# Antibody Fv against a bacterial GNAT-family acetyltransferase

Target, a bacterial GNAT-family acetyltransferase (possibly one domain of it): MIRKIKVTDYPRLIEIWESAVLSTHDFLKEEDFLYYKEQLPVYFQYVILFGFEQEGILIGFMRIAEGNLEMLFITNNY

Starting Fv, with heavy (HC) and light (LC) chains each numbered sequentially: VH: EVQLQQSGPELVKPGASVKISCKASGYISTDDVMNWVKQSPEKSLEWIGEMFVADGETTYNQNFKAKATLTVDQSSSTAYMQLKSLTSEDSAVYYCARIRISFDDLNLKIDDVWGTGTTVTVSS VL: DIQMTQSPASLSASVGATVTITCRTSENVERYLAWYQQRQGKSPQLLVYATSNLADGVPSRFSGSGSGTQYSLKINSLQSEDVARYYCQHHYDQKSTFGGGTQLEIK

Co-folded model of the target and the binder:
């Protein structure tokens, strides 16, 4: 099920982002990873996000702007 | 390079309506969040509301829900705010602001661009 | 609604001084606090977002800090072009509130 993201979803979005990023261990330095994690809630408030929900649980989210996929994260547990 | 041009000053009578325009020199894109702010003669700032351009979702400050209507015309790259049932309390400078946020490579970028301001004076 | 109290309401300092403007909030705003600068006759400009992040093009003599209900904007090595009115702002869940503003002058 695809639905629009709400502010209350942000903690779960951060978990999804962490899962996706950490599964590719060589892309970010530790300090860059923490910097992005701190910035995500600010970013989320200024963009429209859609979440992928399975059995009431968000497993991924994405942003689409101007017909392009800007951001897509899916937890690696699914 | 992006500058928001607002319509000129308005002198109006109580009970009238005005429609303030806010035009971007570039395109208003689906990435943009348009905001409107009132600045009183005493220099206080009040947030009026915001609109997500992508889907038109608009949220108003409760104090302005009966006063203001926000719209965007993407084809003309123009945002609008209509103010109705004007009183002397509505005499102020009104600003539009475009907020565009992105991650460019590994860096968060906030592009915060304000309009030139539109003075509305409601005669008594 | 969150109430935002800035102090001082006005201040005057010499070029080269360090000044601090504070913003006290009626409840924890969890670092969703920004600072704006408005020079006379100009529109506001974003200086700081999320408590401590400088907007593009803002000189490093500006810095933000704070947590919970207490936040500060610090200007080191004050310059004559820093004469302006400064506002804190809270923005969260599609709601925004500005502080009352602080007028900064050079003496």

All structures and binding outcomes here were predicted by computation, and none was measured.

## CDR-H3 and the target's tyrosines

Judged against the starting design, which served as the first template, HC I99->Y/HC I101->Y was predicted to diminish binding. Both isoleucines had rested on target Y46, and HC I101 also met target Y43. The variant could not be placed reliably on the target, so its contacts were unknown. Two bulky rings may have crowded a spot already occupied by the target's tyrosines. Neither mutation was kept.

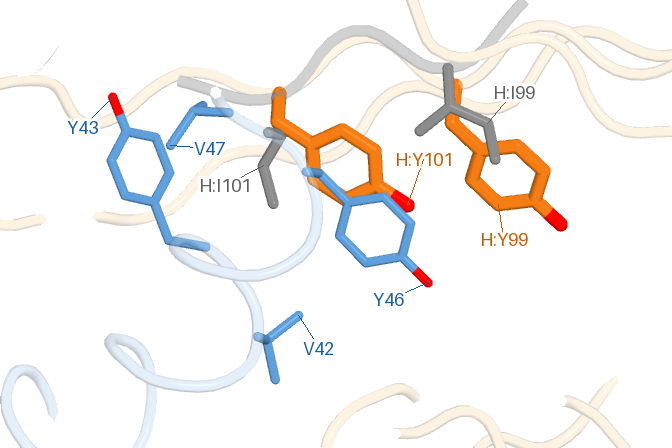
HC I99->Y/HC I101->Y near target Y43 and Y46, with old side chains in gray, new ones in orange and target residues in blue. Each close-up shows one of several predicted models, with close polar atoms joined by dashes; the text goes by what most predictions agree on, which may be fewer bonds.

Predicted binding with HC F52->I/HC L106->I worsened. In the template, the CDR-H2 ring of HC F52 covered target Y46, V47 and I48, while HC L106 lay against target L28 and Y36. No trustworthy complex emerged for the variant. Losing the broad aromatic face was a plausible cause, though this pairing could not separate the two mutations. The template stayed.

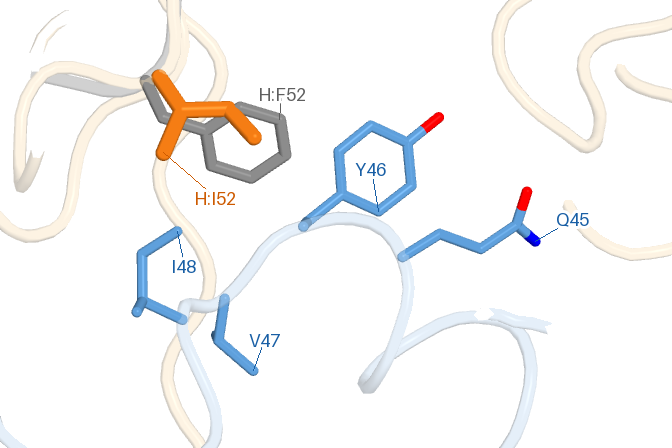
HC F52->I beside target Q45, Y46, V47 and I48.

The computed affinity of the HC I101->V/LC R31->K variant came out ahead of the template's. Valine, one carbon smaller, still reached target Y43 and Y46, and neither residue at LC 31 made a lasting contact. Elsewhere, HC F103 traded target M71 for Q39, HC L108 gained target V42, HC L106 lost a backbone hydrogen bond to target Y36, and HC D31 no longer sat near the like charge of target E70. The smaller side chain may have let CDR-H3 settle differently. Both mutations entered the template.

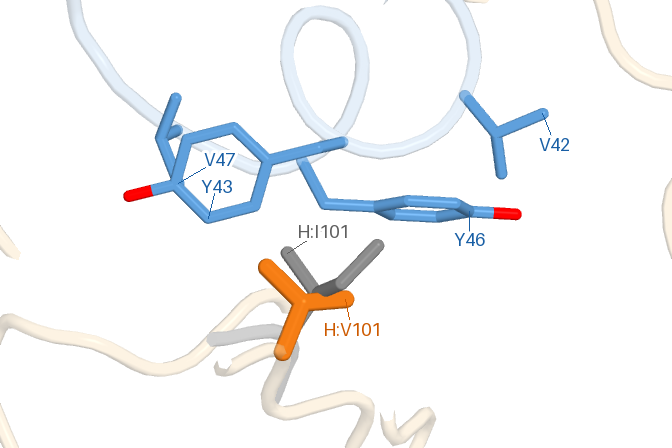
HC I101->V among target V42, Y43, Y46 and V47.

HC L106->I/LC S96->A was favorable for modelled binding. In the template, HC L106 now leaned on target D32 and Y36, with a backbone hydrogen bond to Q39. Isoleucine kept these and added target F27 and Y35, suggesting that branching nearer the backbone suited this aromatic patch. LC 96, in CDR-L3, had no regular contact before or after, although an indirect contribution remained possible. Both mutations were carried forward.

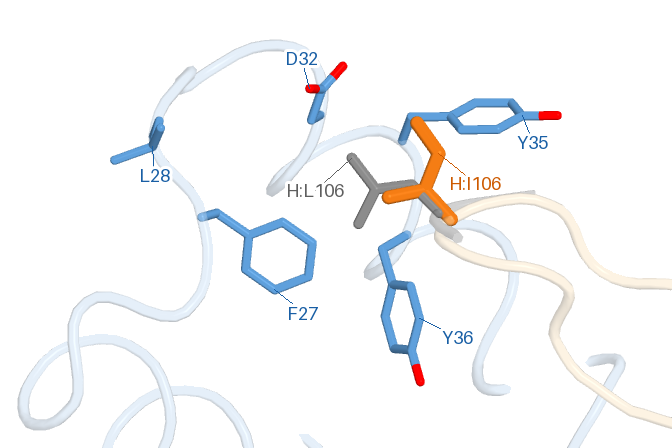
HC L106->I with target F27, D32, Y35 and Y36.

Relative to that template, HC I106->P/LC D93->E was predicted to confer greatly diminished binding. HC I106 had filled the aromatic patch, and LC D93 had touched target V7 and hydrogen-bonded through its backbone to Q45. The variant had no dependable bound structure. Proline restricts the backbone and lacks an amide hydrogen, so it may have distorted CDR-H3, but the longer glutamate could also have contributed. The pair was dropped.

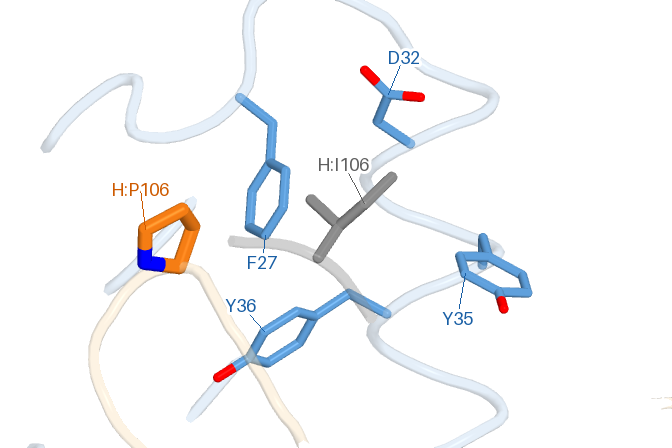
HC I106->P laid onto the template's pose, near target F27, D32, Y35 and Y36.

## CDR-H1 and the light-chain side

Modelled binding with HC D31->N/LC Y32->F/LC Y49->F improved. HC D31 had formed a salt bridge with target R63 but also lay close to the negative E66. Asparagine hydrogen-bonded to R63 without that repulsion, while giving up contacts with target A65 and E66. LC F32 stayed on target P41 and V42, and the framework residue LC 49 went from grazing target Q39 to grazing V42. Either charge relief or removal of a hydroxyl could have helped. All three mutations joined the template.

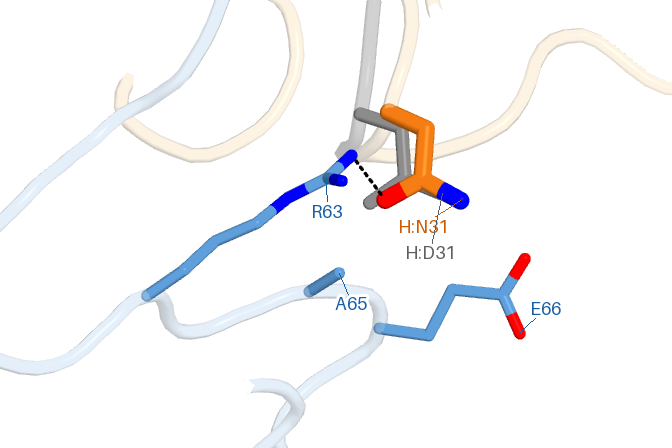
HC D31->N next to target R63, A65 and E66.

The predicted affinity of the LC F32->Y/LC F49->Y/LC D93->N variant came out far behind. LC Y32 added target Q45, and LC N93 behaved like the aspartate. LC Y49 now pressed against target Y43 and hydrogen-bonded to it. Meanwhile, HC F103 left target Y36 and Q39 for F44 and F61, and HC N31 lost its bond to target R63. The new contacts apparently came at the price of a displaced heavy chain. The template was unchanged.

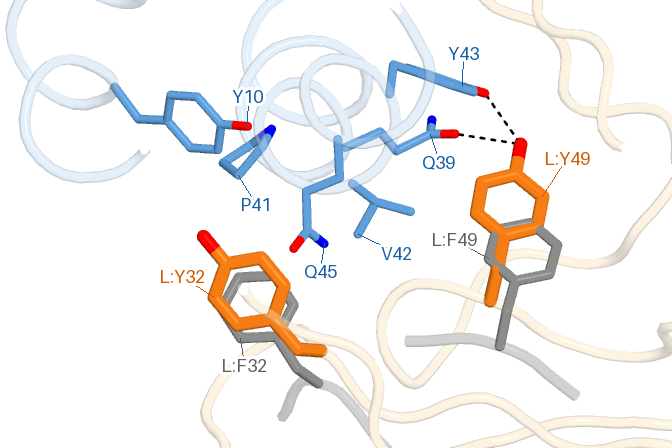
LC F32->Y/LC F49->Y with target P41, V42, Y43 and Q45.

HC A54->G/LC F32->Y/LC D93->N was about neutral for predicted binding. HC 54 only brushed target I48 as either residue, LC 32 remained on target P41 and V42, and LC 93 kept its contacts with target V7 and Q45. The mutations were not adopted. Because both LC mutations were tolerated here, LC F49->Y became the likeliest cause of the preceding loss.

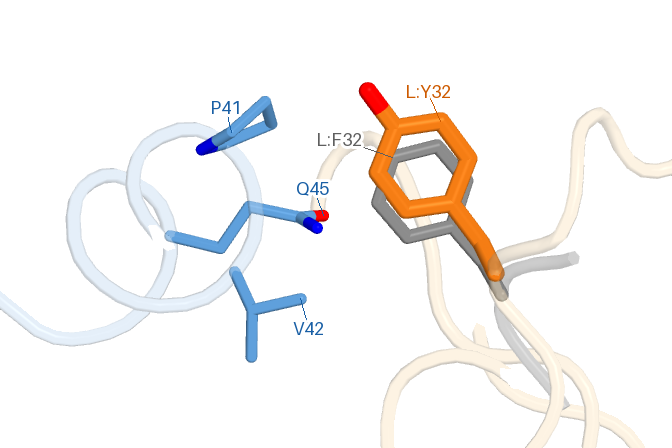
LC F32->Y beside target P41, V42 and Q45.

Compared with the template, HC I110->M/LC F49->Y conferred much weaker computed binding. Methionine settled on target Y46, which HC I110 had only skimmed, while LC Y49 had no consistent partner. Elsewhere in CDR-H3, HC I106 lost target D32 and Y35 and its backbone bond to Q39. Both variants that restored LC Y49 had thus disturbed this loop, suggesting an indirect effect of the hydroxyl, although it was never tested alone. Neither mutation was retained.

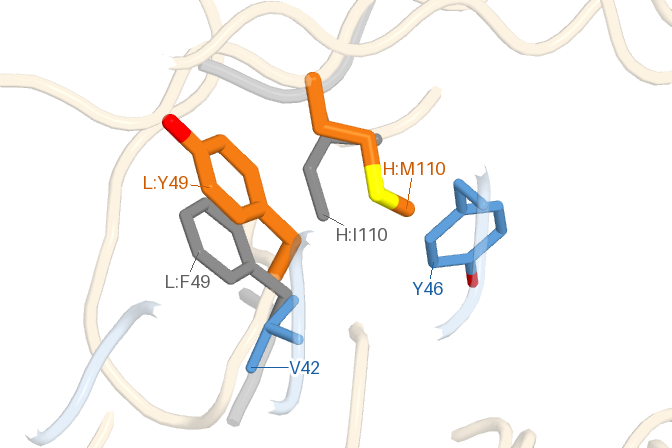
HC I110->M/LC F49->Y near target V42 and Y46.

## The loops around target Y43, Q45 and Y46

Predicted binding with HC A54->D/HC E57->R/HC N107->L/LC H91->L worsened sharply. HC A54 and HC N107 had been marginal to the interface, but HC E57 had formed a salt bridge with target K4, and LC H91 had both contacted and hydrogen-bonded to target Y46. No reliable arrangement was found for the variant. Arginine would put a positive charge by the lysine, and leucine's side chain cannot hydrogen-bond, so either could explain the loss. The set was discarded.

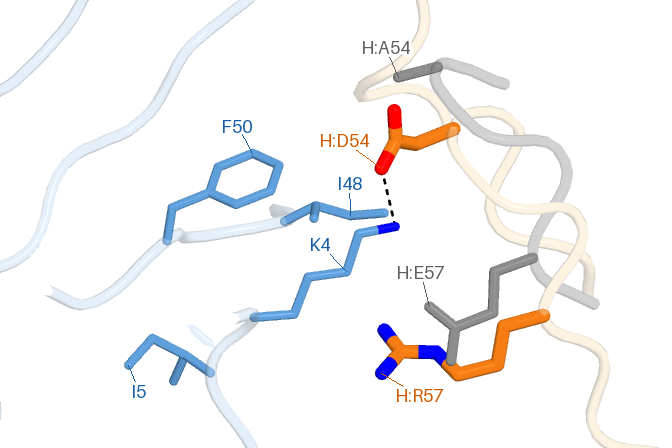
HC A54->D/HC E57->R with target K4, I5, I48 and F50.

Set against the template, the modelled affinity of HC F103->Y/HC L108->Y came out behind. HC F103 had nestled among target Y36, Q39, L40 and Y43, whereas the tyrosine met L72 instead. HC Y108 kept target Y43, exchanged Q39 and V42 for L40, and moved its backbone hydrogen bond from Q39 to Y43. HC I106 and HC N31 also lost contacts. The larger, more polar side chains seemed to force a different placement, and the template stood.

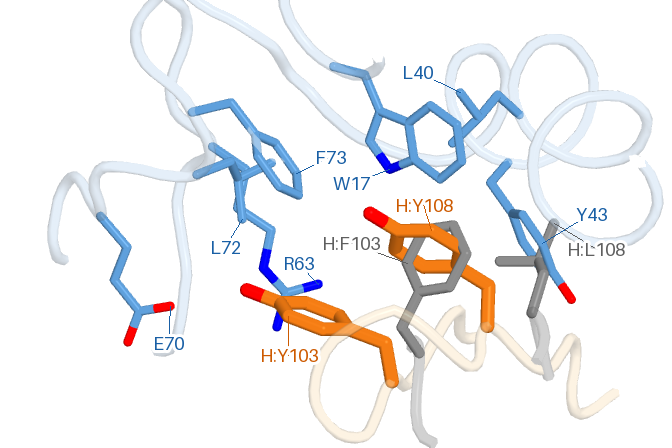
HC F103->Y/HC L108->Y near target L40, Y43 and L72, with the old binder laid onto the new pose.

HC A54->G/LC F32->Y/LC Y92->W/LC D93->N was predicted to be favorable for binding. It differed from the earlier neutral variant only by LC Y92->W, so the gain in this background could be assigned to that CDR-L3 mutation. Tyrosine had covered target V7 and Q45. Tryptophan also reached Y10 and P41, probably burying more surface under its larger ring. Contacts at the other mutated positions were unchanged, and all four mutations passed into the template.

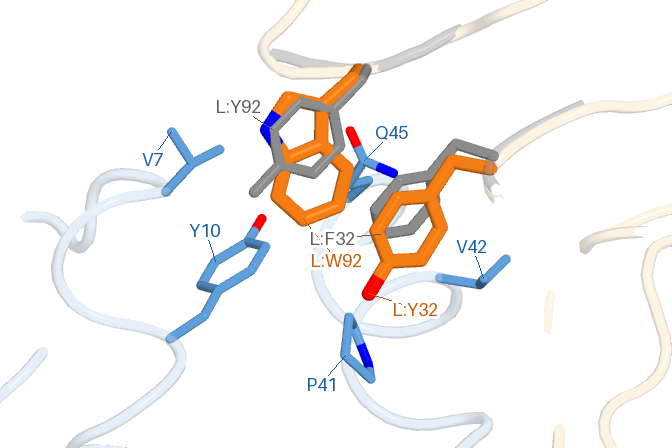
LC Y92->W/LC F32->Y with target V7, Y10, P41, V42 and Q45.

Judged against the updated template, HC F52->L/HC G54->R greatly diminished predicted binding. HC F52 had spanned target Q45 through I48, with HC G54 at the edge of I48. The variant's placement was too uncertain to read contacts from. As with the earlier isoleucine, an aliphatic residue at HC 52 may have been a poor substitute for a flat ring, and arginine could have added crowding or repulsion near target K4. Both mutations were left out.

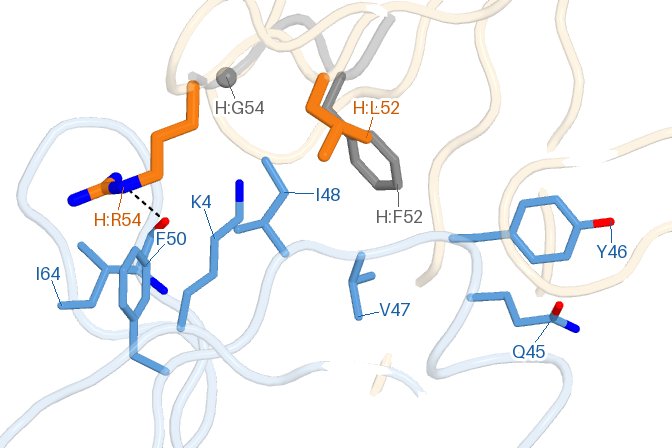
HC F52->L/HC G54->R near target K4, Q45, Y46, V47 and I48.

## The CDR-H3 tip and its neighbors

Computed binding with HC N31->Q/HC F103->K worsened. The longer glutamine lost the hydrogen bond to target R63, making only glancing contact there and at Y46. Lysine touched and hydrogen-bonded to target Y36 but gave up Q39, L40 and Y43, and HC I106 slipped off target Y35. A new polar contact apparently could not repay these combined losses. The template was kept.

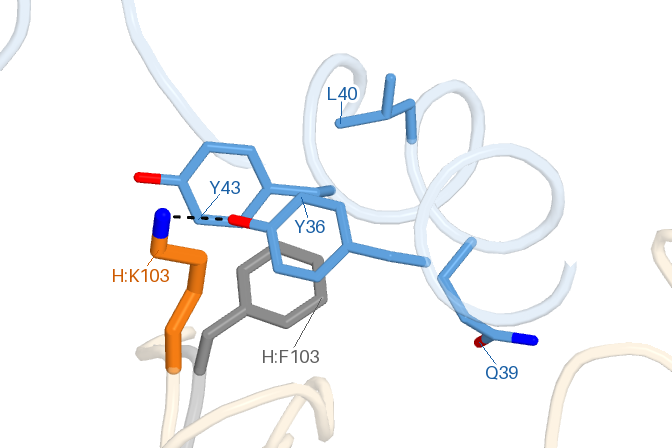
HC F103->K among target Y36, Q39, L40 and Y43.

The expected affinity of the HC F103->E/HC N107->I/LC A50->L variant fell behind the template's. The new hydrophobic residues did gain contacts, HC I107 with target Y36 and LC L50 with target E38, Q39 and V42. However, HC E103 left the phenylalanine's site for target M71, close to the like-charged E70, and HC I106 lost target F27, D32 and Y35. Repulsion and loop displacement probably outweighed the added packing. The variant was set aside.

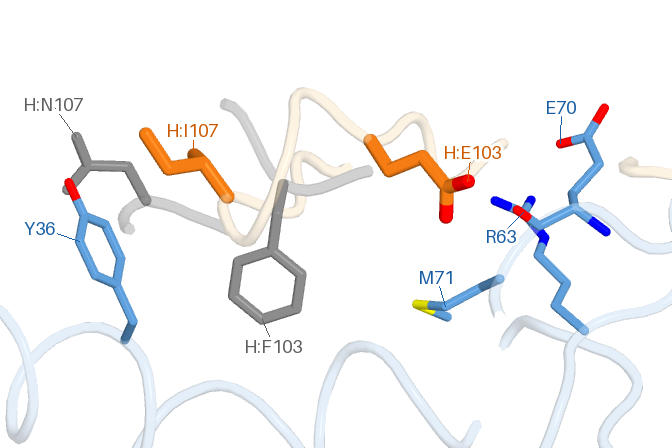
HC F103->E/HC N107->I near target Y36, R63, E70 and M71, with the old binder laid onto the new pose.

HC I106->V/LC H91->G was strongly unfavorable for modelled binding. Valine preserved the isoleucine's contacts except target D32. Glycine removed the histidine's packing and hydrogen bond at target Y46 and scarcely reached Q45, while LC N93 lost its backbone bond to Q45. The contacts pointed mainly to LC H91->G, though the mutations were not separated. Neither was carried forward.

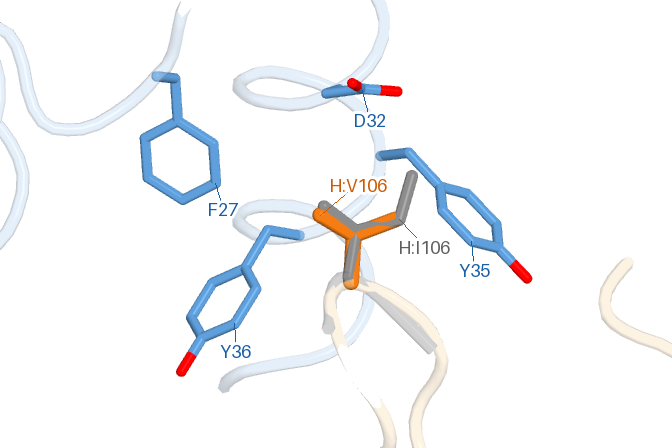
HC I106->V with target F27, D32, Y35 and Y36.

Against the same template, HC F103->L/LC N93->D was predicted to weaken binding. LC D93 made the same contacts as the asparagine. Leucine, although hydrophobic, moved from the phenylalanine's site to target F44 and M71, and HC I106 lost target D32, Y35 and its bond to Q39. New backbone bonds to target R63 and W17 evidently did not compensate. This suggested that shape mattered at HC 103 as well as hydrophobicity. The template remained.

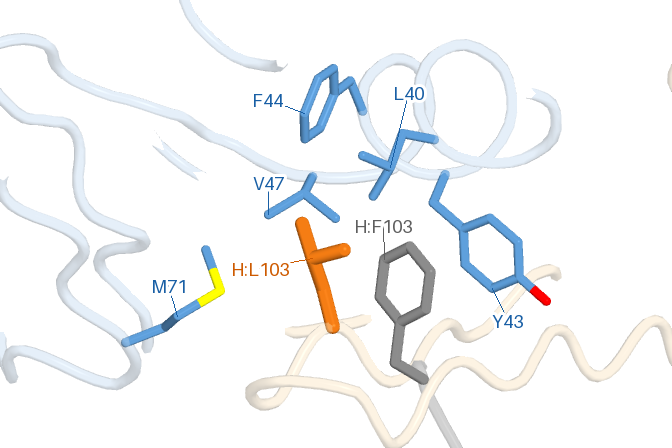
HC F103->L near target L40, Y43, F44 and M71, with the old binder laid onto the new pose.

Predicted binding with HC F52->I/HC I106->L/HC D111->G/LC H91->R worsened greatly. HC F52 and LC H91 had both held target Q45 and Y46, HC I106 had occupied the aromatic patch, and HC D111 had no persistent contact. Without a credible complex, the contacts could not explain the result, but replacing two partners of Y46 together was a likely burden. These mutations were not kept.

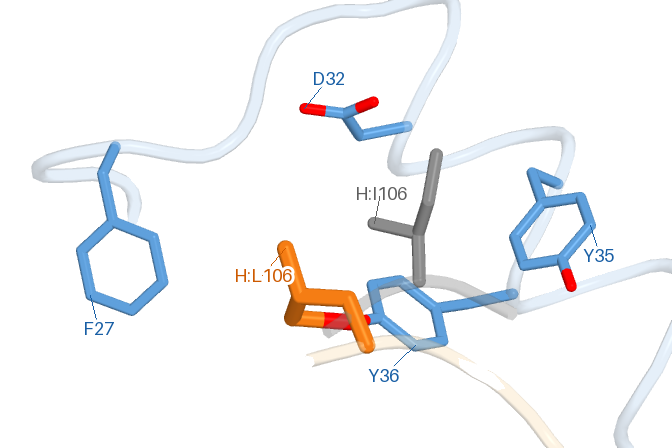
HC I106->L beside target F27, D32, Y35 and Y36.

## The whole interface

The best design was the template established by HC A54->G/LC F32->Y/LC Y92->W/LC D93->N. It had a confidently modelled interface and was predicted to bind far better than the start. Its net mutations were HC D31->N/A54->G/I101->V/L106->I and LC R31->K/Y49->F/Y92->W/D93->N/S96->A, with LC 32 back at its original tyrosine.

Final sequence: VH: EVQLQQSGPELVKPGASVKISCKASGYISTNDVMNWVKQSPEKSLEWIGEMFVGDGETTYNQNFKAKATLTVDQSSSTAYMQLKSLTSEDSAVYYCARIRVSFDDINLKIDDVWGTGTTVTVSS VL: DIQMTQSPASLSASVGATVTITCRTSENVEKYLAWYQQRQGKSPQLLVFATSNLADGVPSRFSGSGSGTQYSLKINSLQSEDVARYYCQHHWNQKATFGGGTQLEIK

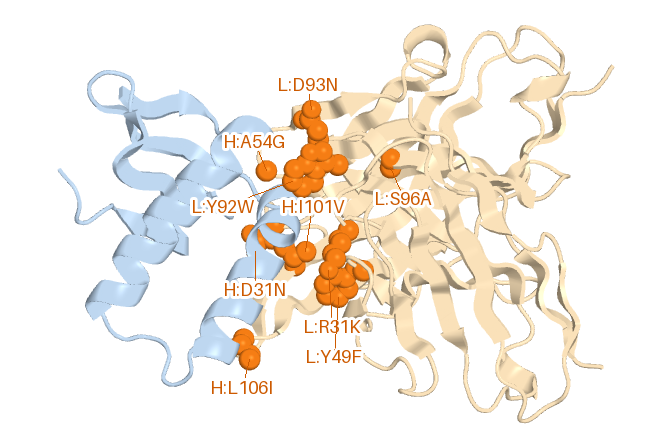
The final complex, with the target in pale blue, the binder in pale orange and side chains that differ from the start as orange spheres.

The predictions favored a binder that enclosed target Y46, using phenylalanine at HC 52, a hydrogen-bonding histidine at LC 91 and the aliphatic HC V33, I99 and V101. Along the target's helical surface from D32 to Y43, they favored phenylalanine at HC 103, isoleucine at HC 106 and leucine at HC 108, the latter two with backbone bonds to target Q39. Tryptophan at LC 92, reaching target Y10 and P41, was the most clearly isolated gain. The other preferences were inferred from contacts and grouped mutations.

At the edges, the best predictions came with a neutral asparagine at HC 31 facing target R63, acidic HC D55 and E57 facing target K4, and phenylalanine at LC 49. LC 32 appeared to accept phenylalanine or tyrosine, and LC 93 aspartate or asparagine.

The predictions disfavored variants that replaced HC F52, HC F103 or LC H91, put tyrosines at HC 99 and 101 or proline at HC 106, restored LC Y49, or brought like charges toward target K4 or E70. New contacts did not rescue predicted binding when HC F103 or HC I106 was pulled from its site.